# Antibody design against a MerR-type regulator

The target is a MerR-type HTH transcription regulator domain-containing protein from Desulfonema limicola, possibly a single domain of it.

Target sequence: MKKNDYGIGEVTHLTGVTIKQLRYWEEKNLIPKPERIVCGERAYRRYDEELLKLISTMKKLIDEGMTVSGASKKAQEIITDEEIKNMEVKNDA

Starting antibody Fv, numbered sequentially along each chain: VH: EVQLVESGGGLVQPGGSLRLSCAASGFTYSSPTFHWVRQAPGKGLEWVASINLSDGSTYYADSVKGRFTISADTSKNTAYLQMNSLRAEDTAVYYCARELVLNMLVYWGQGTLVTVSS VL: DIQMTQSPSSLSASVGDRVTITCRASQSISFFLAWYQQKPGKAPKLLIYSDDTRYSGVPSRFSGSRSGTDFTLTISSLQPEDFATYYCQQYFSYPITFGQGTKVEIK

Computed backbone of the complex, before any changes:
Amino acid sequence: MKKNDYGIGEVTHLTGVTIKQLRYWEEKNLIPKPERIVCGERAYRRYDEELLKLISTMKKLIDEGMTVSGASKKAQEIITDEEIKNMEVKNDA
Amino acid sequence: EVQLVESGGGLVQPGGSLRLSCAASGFTYSSPTFHWVRQAPGKGLEWVASINLSDGSTYYADSVKGRFTISADTSKNTAYLQMNSLRAEDTAVYYCARELVLNMLVYWGQGTLVTVSS
Amino acid sequence: DIQMTQSPSSLSASVGDRVTITCRASQSISFFLAWYQQKPGKAPKLLIYSDDTRYSGVPSRFSGSRSGTDFTLTISSLQPEDFATYYCQQYFSYPITFGQGTKVEIK
Repeated sequence: MKKNDYGIGEVTHLTGVTIKQLRYWEEKNLIPKPERIVCGERAYRRYDEELLKLISTMKKLIDEGMTVSGASKKAQEIITDEEIKNMEVKNDA
Repeated sequence: EVQLVESGGGLVQPGGSLRLSCAASGFTYSSPTFHWVRQAPGKGLEWVASINLSDGSTYYADSVKGRFTISADTSKNTAYLQMNSLRAEDTAVYYCARELVLNMLVYWGQGTLVTVSS
Repeated sequence: DIQMTQSPSSLSASVGDRVTITCRASQSISFFLAWYQQKPGKAPKLLIYSDDTRYSGVPSRFSGSRSGTDFTLTISSLQPEDFATYYCQQYFSYPITFGQGTKVEIK
């Protein structure tokens, strides 16, 4: 299993969501709480693949004109539907 | 078809140990996290432990910290729960579950019964 | 830790009744709330996620709503297959926590 966890800087690079936006989304409880890890004297946010996918999908929806709150709910639905469809396509025999 | 199959349950004395297995099949992609959720007879659902395979993170309920260890073998698509220092209150059906998105538990196994009794 | 307080613990209802089950979070979880149905001897099944979104294949008689930290599952017209135990679960943060369950019984 390869390790796929991301720091806040990596998330901003991969998604185009700014650090300020990510902190705002966390503050407003618009995404699940990212885990904190301690490195030296500081605690850093870590995002897993699932949270990254949520954030990326939210960014796309917001760019298309959706509110942040609406984007969070809709992104969950979109990702859920995609995962179900992917499972269905693979079951071909 | 997606399946989760638990095994390893049984009767054990207080202070004993058991190792549960959860074999996953039919997952073409998935959330990287396995969960163990237990249900004592006639009682509600209680989350026990999780392992996120993407980063190796493990999480435990306070009631099992220090006694239970969750692990996984990705080559076998299998998660394990090593249960040590078992107590009567650990008696439950243990379900393996996996999320589809975030910690929404969409896929569940049939459960395996663990009975801790003298 | 986020505690989920579910009520009632049980209720009796007839086919066709409107049934309402409530769940309160001890702190804000926004809309990161799921509802599950469990029949005796079976694993739970996901019904609702994101406080009000039906999972695939779930009948439209099931609906969810939120007011602050209070969440409601409603079954608009109870069917024979709906006699079961229902659980809420927050997925905002670890530790994952469930409500105590609500058993819906035939009157």

All structures and binding effects described here are predicted by computation, not measured.

## Round 1: VH L102Y

We begin with VH L102Y, and predicted binding worsens sharply. In the parent sequence, the best design so far, VH Leu102 in CDR-H3 packs against target Pro32, Glu50 and Gln76, and its backbone hydrogen-bonds to Glu50. With tyrosine, no reliable binding arrangement emerges, suggesting that the site cannot accommodate the larger ring. The mutation is dropped.

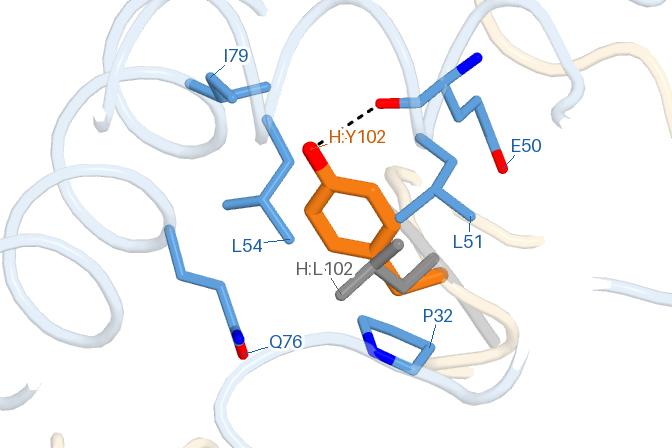
VH L102Y near target Pro32, Glu50 and Gln76, with the old side chain gray, the new one orange and target residues blue. Each close-up shows one of several predicted models, with close polar atoms joined by dashes; the description keeps to bonds found in a majority of the models.

## Round 2: VH S31Y and S54Q

Relative to the parent sequence, VH S31Y with S54Q is predicted to bind about the same. VH position 31 trades a hydrogen bond to target Glu50 for packing against Lys2. VH Gln54 leaves target Asn4 to touch Glu49 and hydrogen-bond to its backbone. These exchanges may cancel out, and neither mutation is kept.

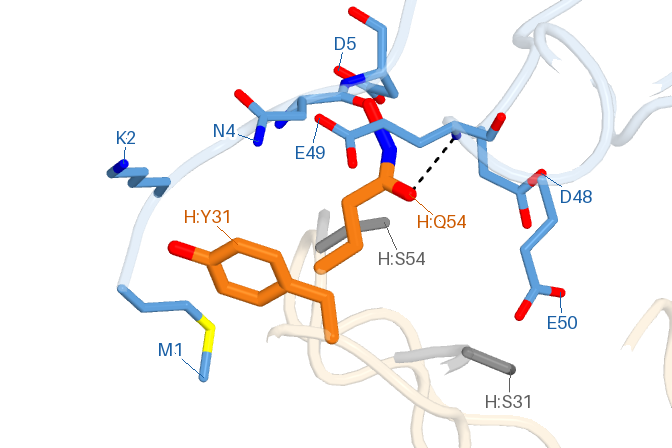
VH S31Y and S54Q near target Lys2, Asn4, Glu49 and Glu50.

## Round 3: VH S31Q, VH N52I and VL F32D

Together, VH S31Q, VH N52I and VL F32D greatly weaken the predicted association. In the parent sequence, VH Ser31 and Asn52 hydrogen-bond to target Glu50 and Asp48 respectively, while VL Phe32 lies against target Leu30, Ile31, Pro32 and Gln76. The variant cannot be placed reliably and is dropped. A charge against that largely nonpolar patch is a plausible cause, but is not tested alone.

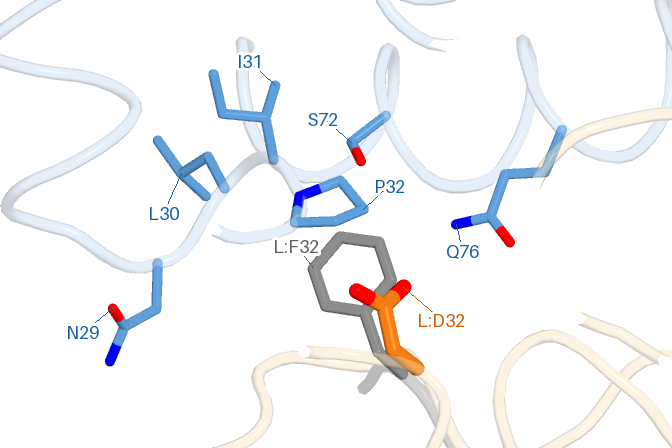
VL F32D, overlaid on the parent pose, near target Leu30, Ile31 and Pro32.

## Round 4: VH L53S

The binder is changed by VH L53S, with essentially no net effect expected on binding. Neither side chain at this CDR-H2 position keeps steady contact with the target, which probably explains the tolerance. The parent sequence stays.

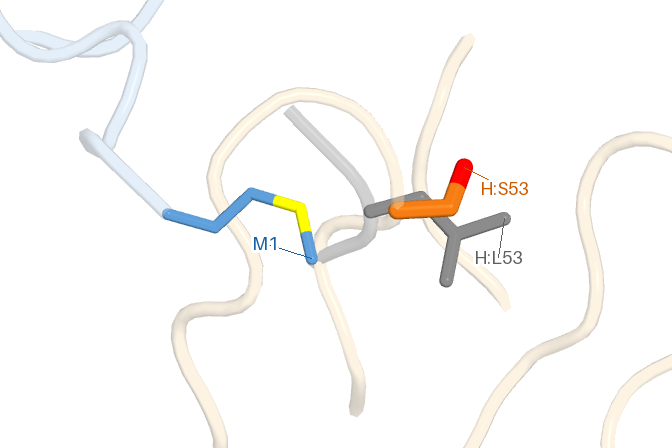
VH L53S with target Met1.

## Round 5: VL F31T

With VL F31T, predicted binding improves. The old CDR-L1 phenylalanine rests against target Leu30, Ser72 and Lys73. Threonine still touches Lys73 and adds hydrogen bonds to target Ser72 and Gln76, so a small hydroxyl side chain seems to suit this polar helix surface better. Nearby, VL Phe32 gains target Leu54, although VH Leu102 loses some packing. This variant becomes the parent sequence.

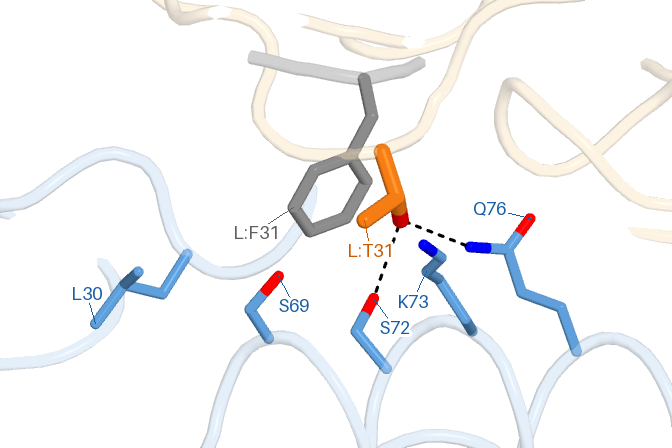
VL F31T near target Ser72, Lys73 and Gln76.

## Round 6: VH Y59R

In a word, the prediction for VH Y59R is neutral. The CDR-H2 tyrosine only grazes target Glu35. Arginine could in principle pair with that acid, but forms no lasting contact, and the mutation is not kept.

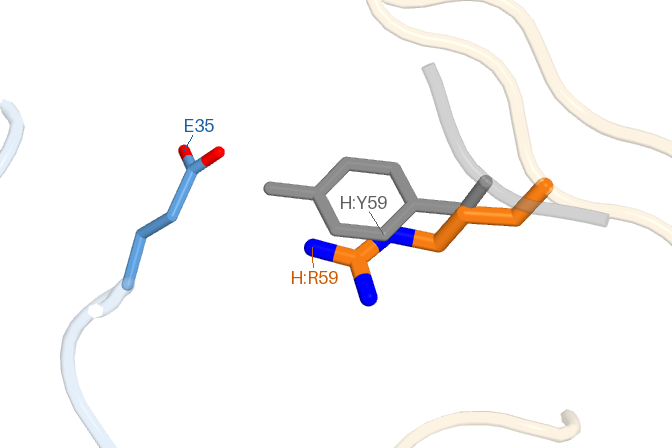
VH Y59R with target Glu35.

## Round 7: VL T31D and F92V

Here the mutations are VL T31D and F92V, and modelled binding worsens greatly. They remove the threonine that hydrogen-bonds to target Ser72 and Gln76, and the CDR-L3 ring that covers target Asn29, Ile31, Pro32 and Lys33. No dependable complex is predicted, and either loss could be responsible. Both mutations are discarded.

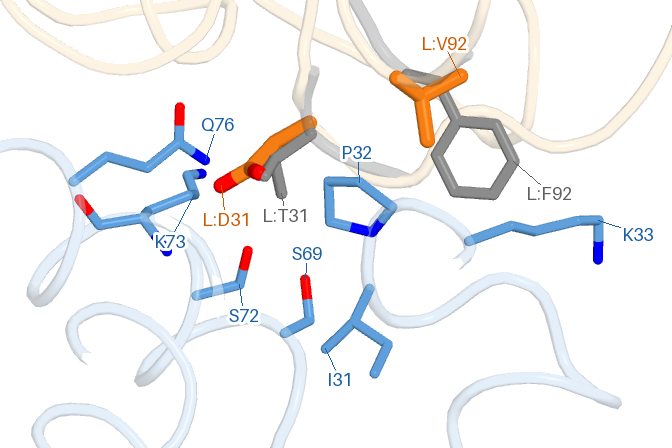
VL T31D and F92V, overlaid on the parent pose, near target Pro32, Lys33, Ser72 and Gln76.

## Round 8: VH S57T and VL F92N

Relative to the parent sequence, VH S57T with VL F92N is predicted to bind worse. VH Thr57 gains a hydrogen bond to target Arg46. VL Asn92 makes a backbone hydrogen bond with target Lys33 but loses the ring's packing across that loop. The lost packing may outweigh the polar gains, and the pair is dropped.

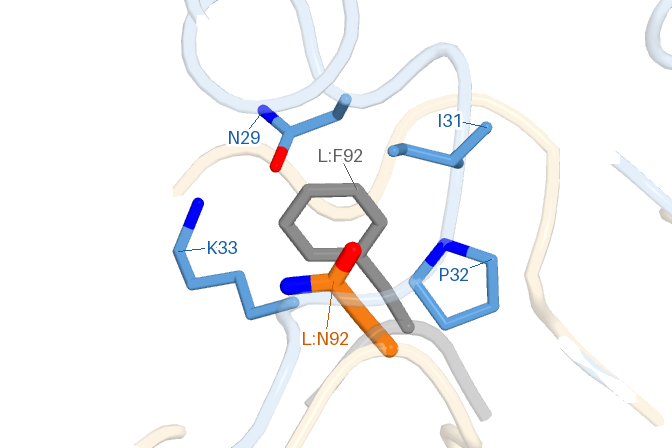
VL F92N near target Asn29, Ile31, Pro32 and Lys33.

## Round 9: VL S50T

VL S50T weakens the predicted association. Like serine, threonine at this CDR-L2 position touches and hydrogen-bonds to target Gln76, and it adds contact with Lys73. However, VL Thr31 loses its hydrogen bond to target Ser72, and VL Tyr91 its packing against target Gln76. The extra methyl group may disturb these neighbours. Serine stays.

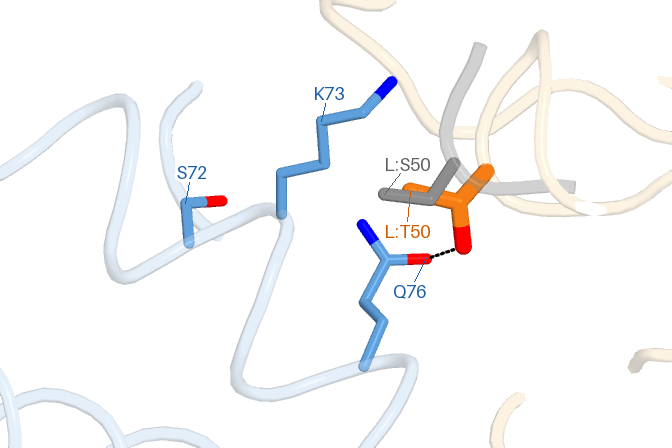
VL S50T near target Ser72, Lys73 and Gln76.

## Round 10: VH E99K and VL S30F

The binder is changed by VH E99K and VL S30F, and stronger binding is predicted. In CDR-H3, VH Glu99 sits close to the like charge of target Glu50, whereas lysine forms a salt bridge with it. In CDR-L1, VL Ser30 touches target Leu30, and phenylalanine extends that contact to Ser69 and Ser72. Both changes look helpful, though their shares cannot be separated. Both enter the parent sequence.

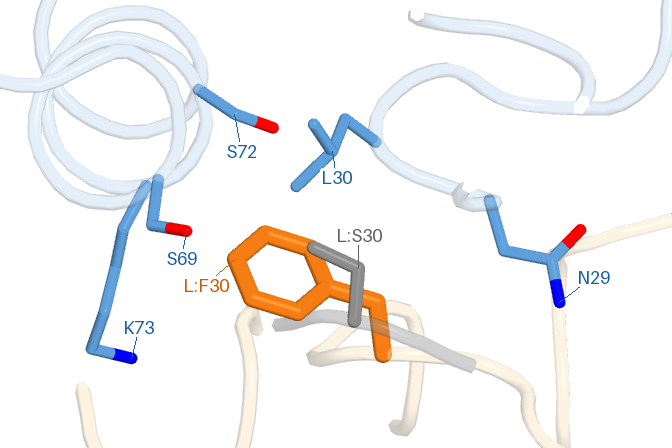
VL S30F near target Leu30, Ser69 and Ser72.

## Round 11: VL F32M, Y49N and S50T

With VL F32M, Y49N and S50T, computed binding suffers. VL Met32 keeps the ring's packing partners. The framework residue VL Tyr49 lies against target Glu77 and Thr80, but the shorter asparagine scarcely reaches Thr80. VL Thr50, already unfavorable alone, loses serine's hydrogen bonds to target Lys73 and Gln76. The cost may be shared, and none is kept.

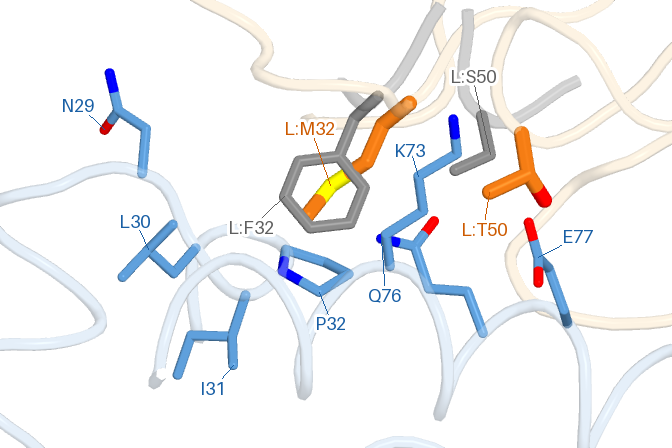
VL F32M and S50T near target Leu30, Pro32, Lys73 and Gln76.

## Round 12: VH D55N, VH L100I and VL Y49K

In brief, the prediction for VH D55N, VH L100I and VL Y49K is much worse. VH Asn55 removes a like-charge approach to target Asp5 but also a salt bridge to Arg46. VH Ile100 retains target Glu83 and Ile84 and adds Thr80. VL Lys49 only brushes target Glu77 and Thr80, again suggesting that the tyrosine's packing matters, although its effect is not isolated. The parent sequence stays.

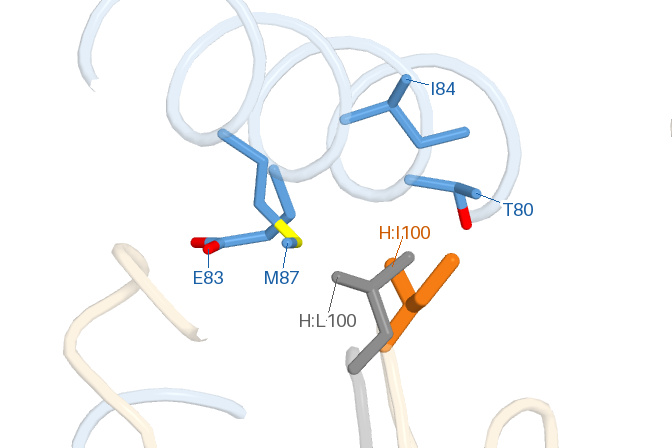
VH L100I near target Thr80, Glu83 and Ile84.

## Round 13: VH Y107L and VL S50D

We turn to VH Y107L with VL S50D, and predicted binding worsens sharply. VH position 107 loses a faint contact with target Met87. VL Asp50 keeps its hydrogen bond to target Gln76 and forms a salt bridge with Lys73, while VL Tyr49 loses packing against target Glu77. These contacts do not explain so large a decline. Both mutations are dropped.

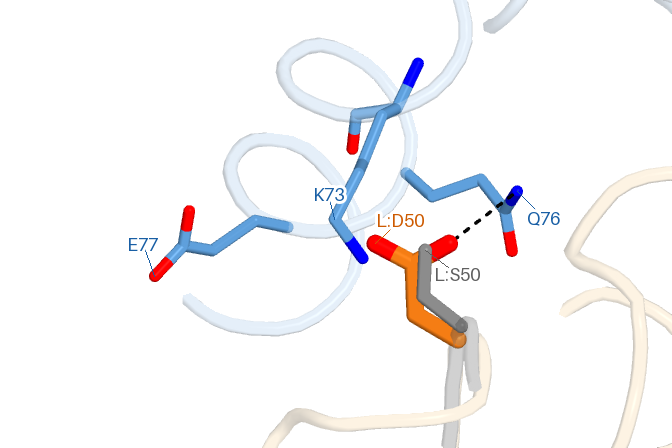
VL S50D near target Lys73, Gln76 and Glu77.

## Round 14: VH D55S, L100V and V101F

Relative to the parent sequence, the combination of VH D55S, L100V and V101F is predicted to bind better. In CDR-H3, VH Val101 touches target Ile79, Thr80 and Glu83, whereas phenylalanine keeps Ile79 and reaches Glu50, Leu54 and Gln76. The smaller VH Val100 retains target Glu83 and Ile84 while adding Thr80 and Met87. VH Ser55 gives up both the repulsion from target Asp5 and the salt bridge to Arg46.

Elsewhere, VH Thr28 gains a backbone hydrogen bond with target Met87. CDR-H3 may now fit the helices more closely, but no single mutation can take the credit. All three enter the parent sequence.

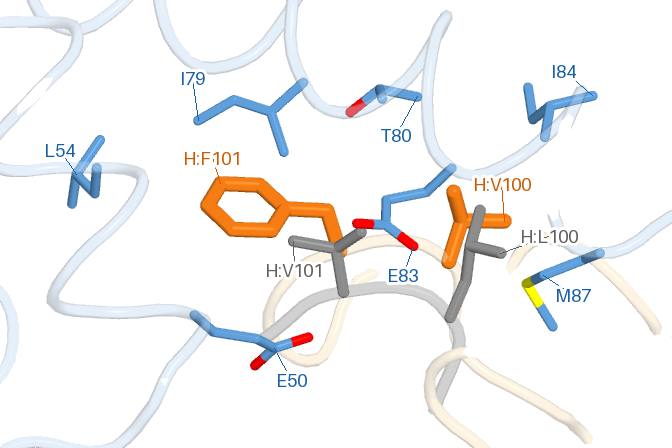
VH L100V and V101F near target Glu50, Leu54, Ile79, Ile84 and Met87.

## Round 15: VH T28W and VL F32H

VH T28W with VL F32H weakens the modelled association. VH Trp28 spreads along target Met87 through Lys90, exchanging a hydrogen bond to the backbone of Asn86 for one to that of Glu88. VL His32 keeps target Pro32 but loses Ile31, Leu54 and Gln76. Extra contact near the target's tail may not repay that loss, and the pair is dropped.

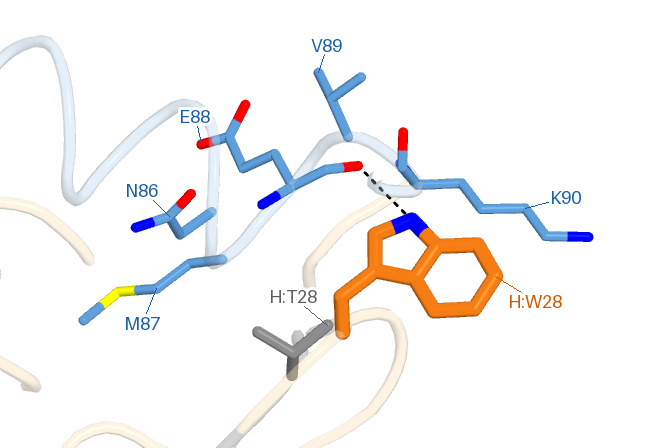
VH T28W beside target Asn86 through Lys90.

## Round 16: VL I29F and F30M

The binder is changed by VL I29F and F30M, with little net effect on predicted binding. Either residue at VL position 29 only skims target Asn29. VL Met30 keeps target Leu30 but loses Val68, Ser69 and Ser72, which hints that the ring's wider reach is dispensable. The parent sequence stays.

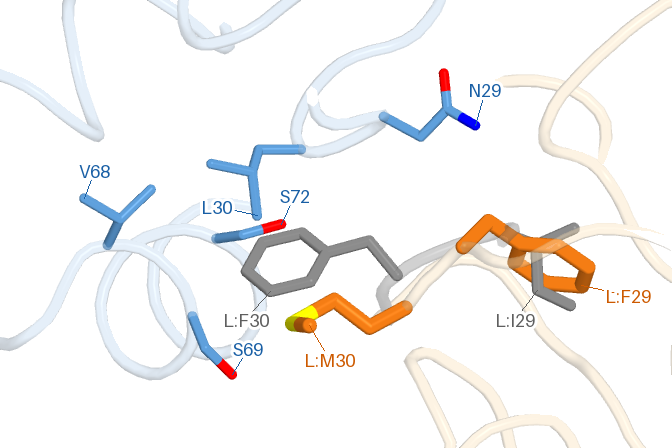
VL I29F and F30M near target Asn29, Leu30, Val68, Ser69 and Ser72.

## The resulting design

The best design comes from round 14 and is predicted to bind far better than the start. It carries VH D55S, E99K, L100V and V101F, with VL S30F and F31T.

Final sequence: VH: EVQLVESGGGLVQPGGSLRLSCAASGFTYSSPTFHWVRQAPGKGLEWVASINLSSGSTYYADSVKGRFTISADTSKNTAYLQMNSLRAEDTAVYYCARKVFLNMLVYWGQGTLVTVSS VL: DIQMTQSPSSLSASVGDRVTITCRASQSIFTFLAWYQQKPGKAPKLLIYSDDTRYSGVPSRFSGSRSGTDFTLTISSLQPEDFATYYCQQYFSYPITFGQGTKVEIK

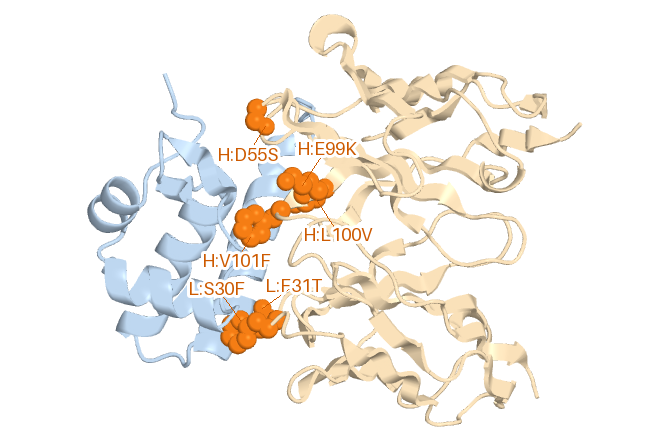
The final complex, with the target pale blue, the binder pale orange and the mutated side chains as orange spheres.

## What this target wants from a binder

In CDR-H3, the predictions favor a positive charge at VH 99 opposite target Glu50, followed by hydrophobic Val100, Phe101 and Leu102 against the target's helices. They favor phenylalanines at VL 32 and 92 over target Ile31 and Pro32, and a hydrophobic side chain at VL 30 beside target Leu30. Along the target helix from Ser72 to Thr80, they favor the small hydroxyl side chains of VL Thr31 and Ser50, and the ring of VL Tyr49. Of these preferences, only those at VH 102, VL 31 and VL 50 rest on single mutations.

The predictions argue against tyrosine at VH 102 and threonine at VL 50. Less directly, they disfavor aspartate at VL 31, 32 or 50, and replacing the aromatic residues at VL 32, 49 or 92. Single changes at the rim, at VH 53 and 59, are predicted to offer little.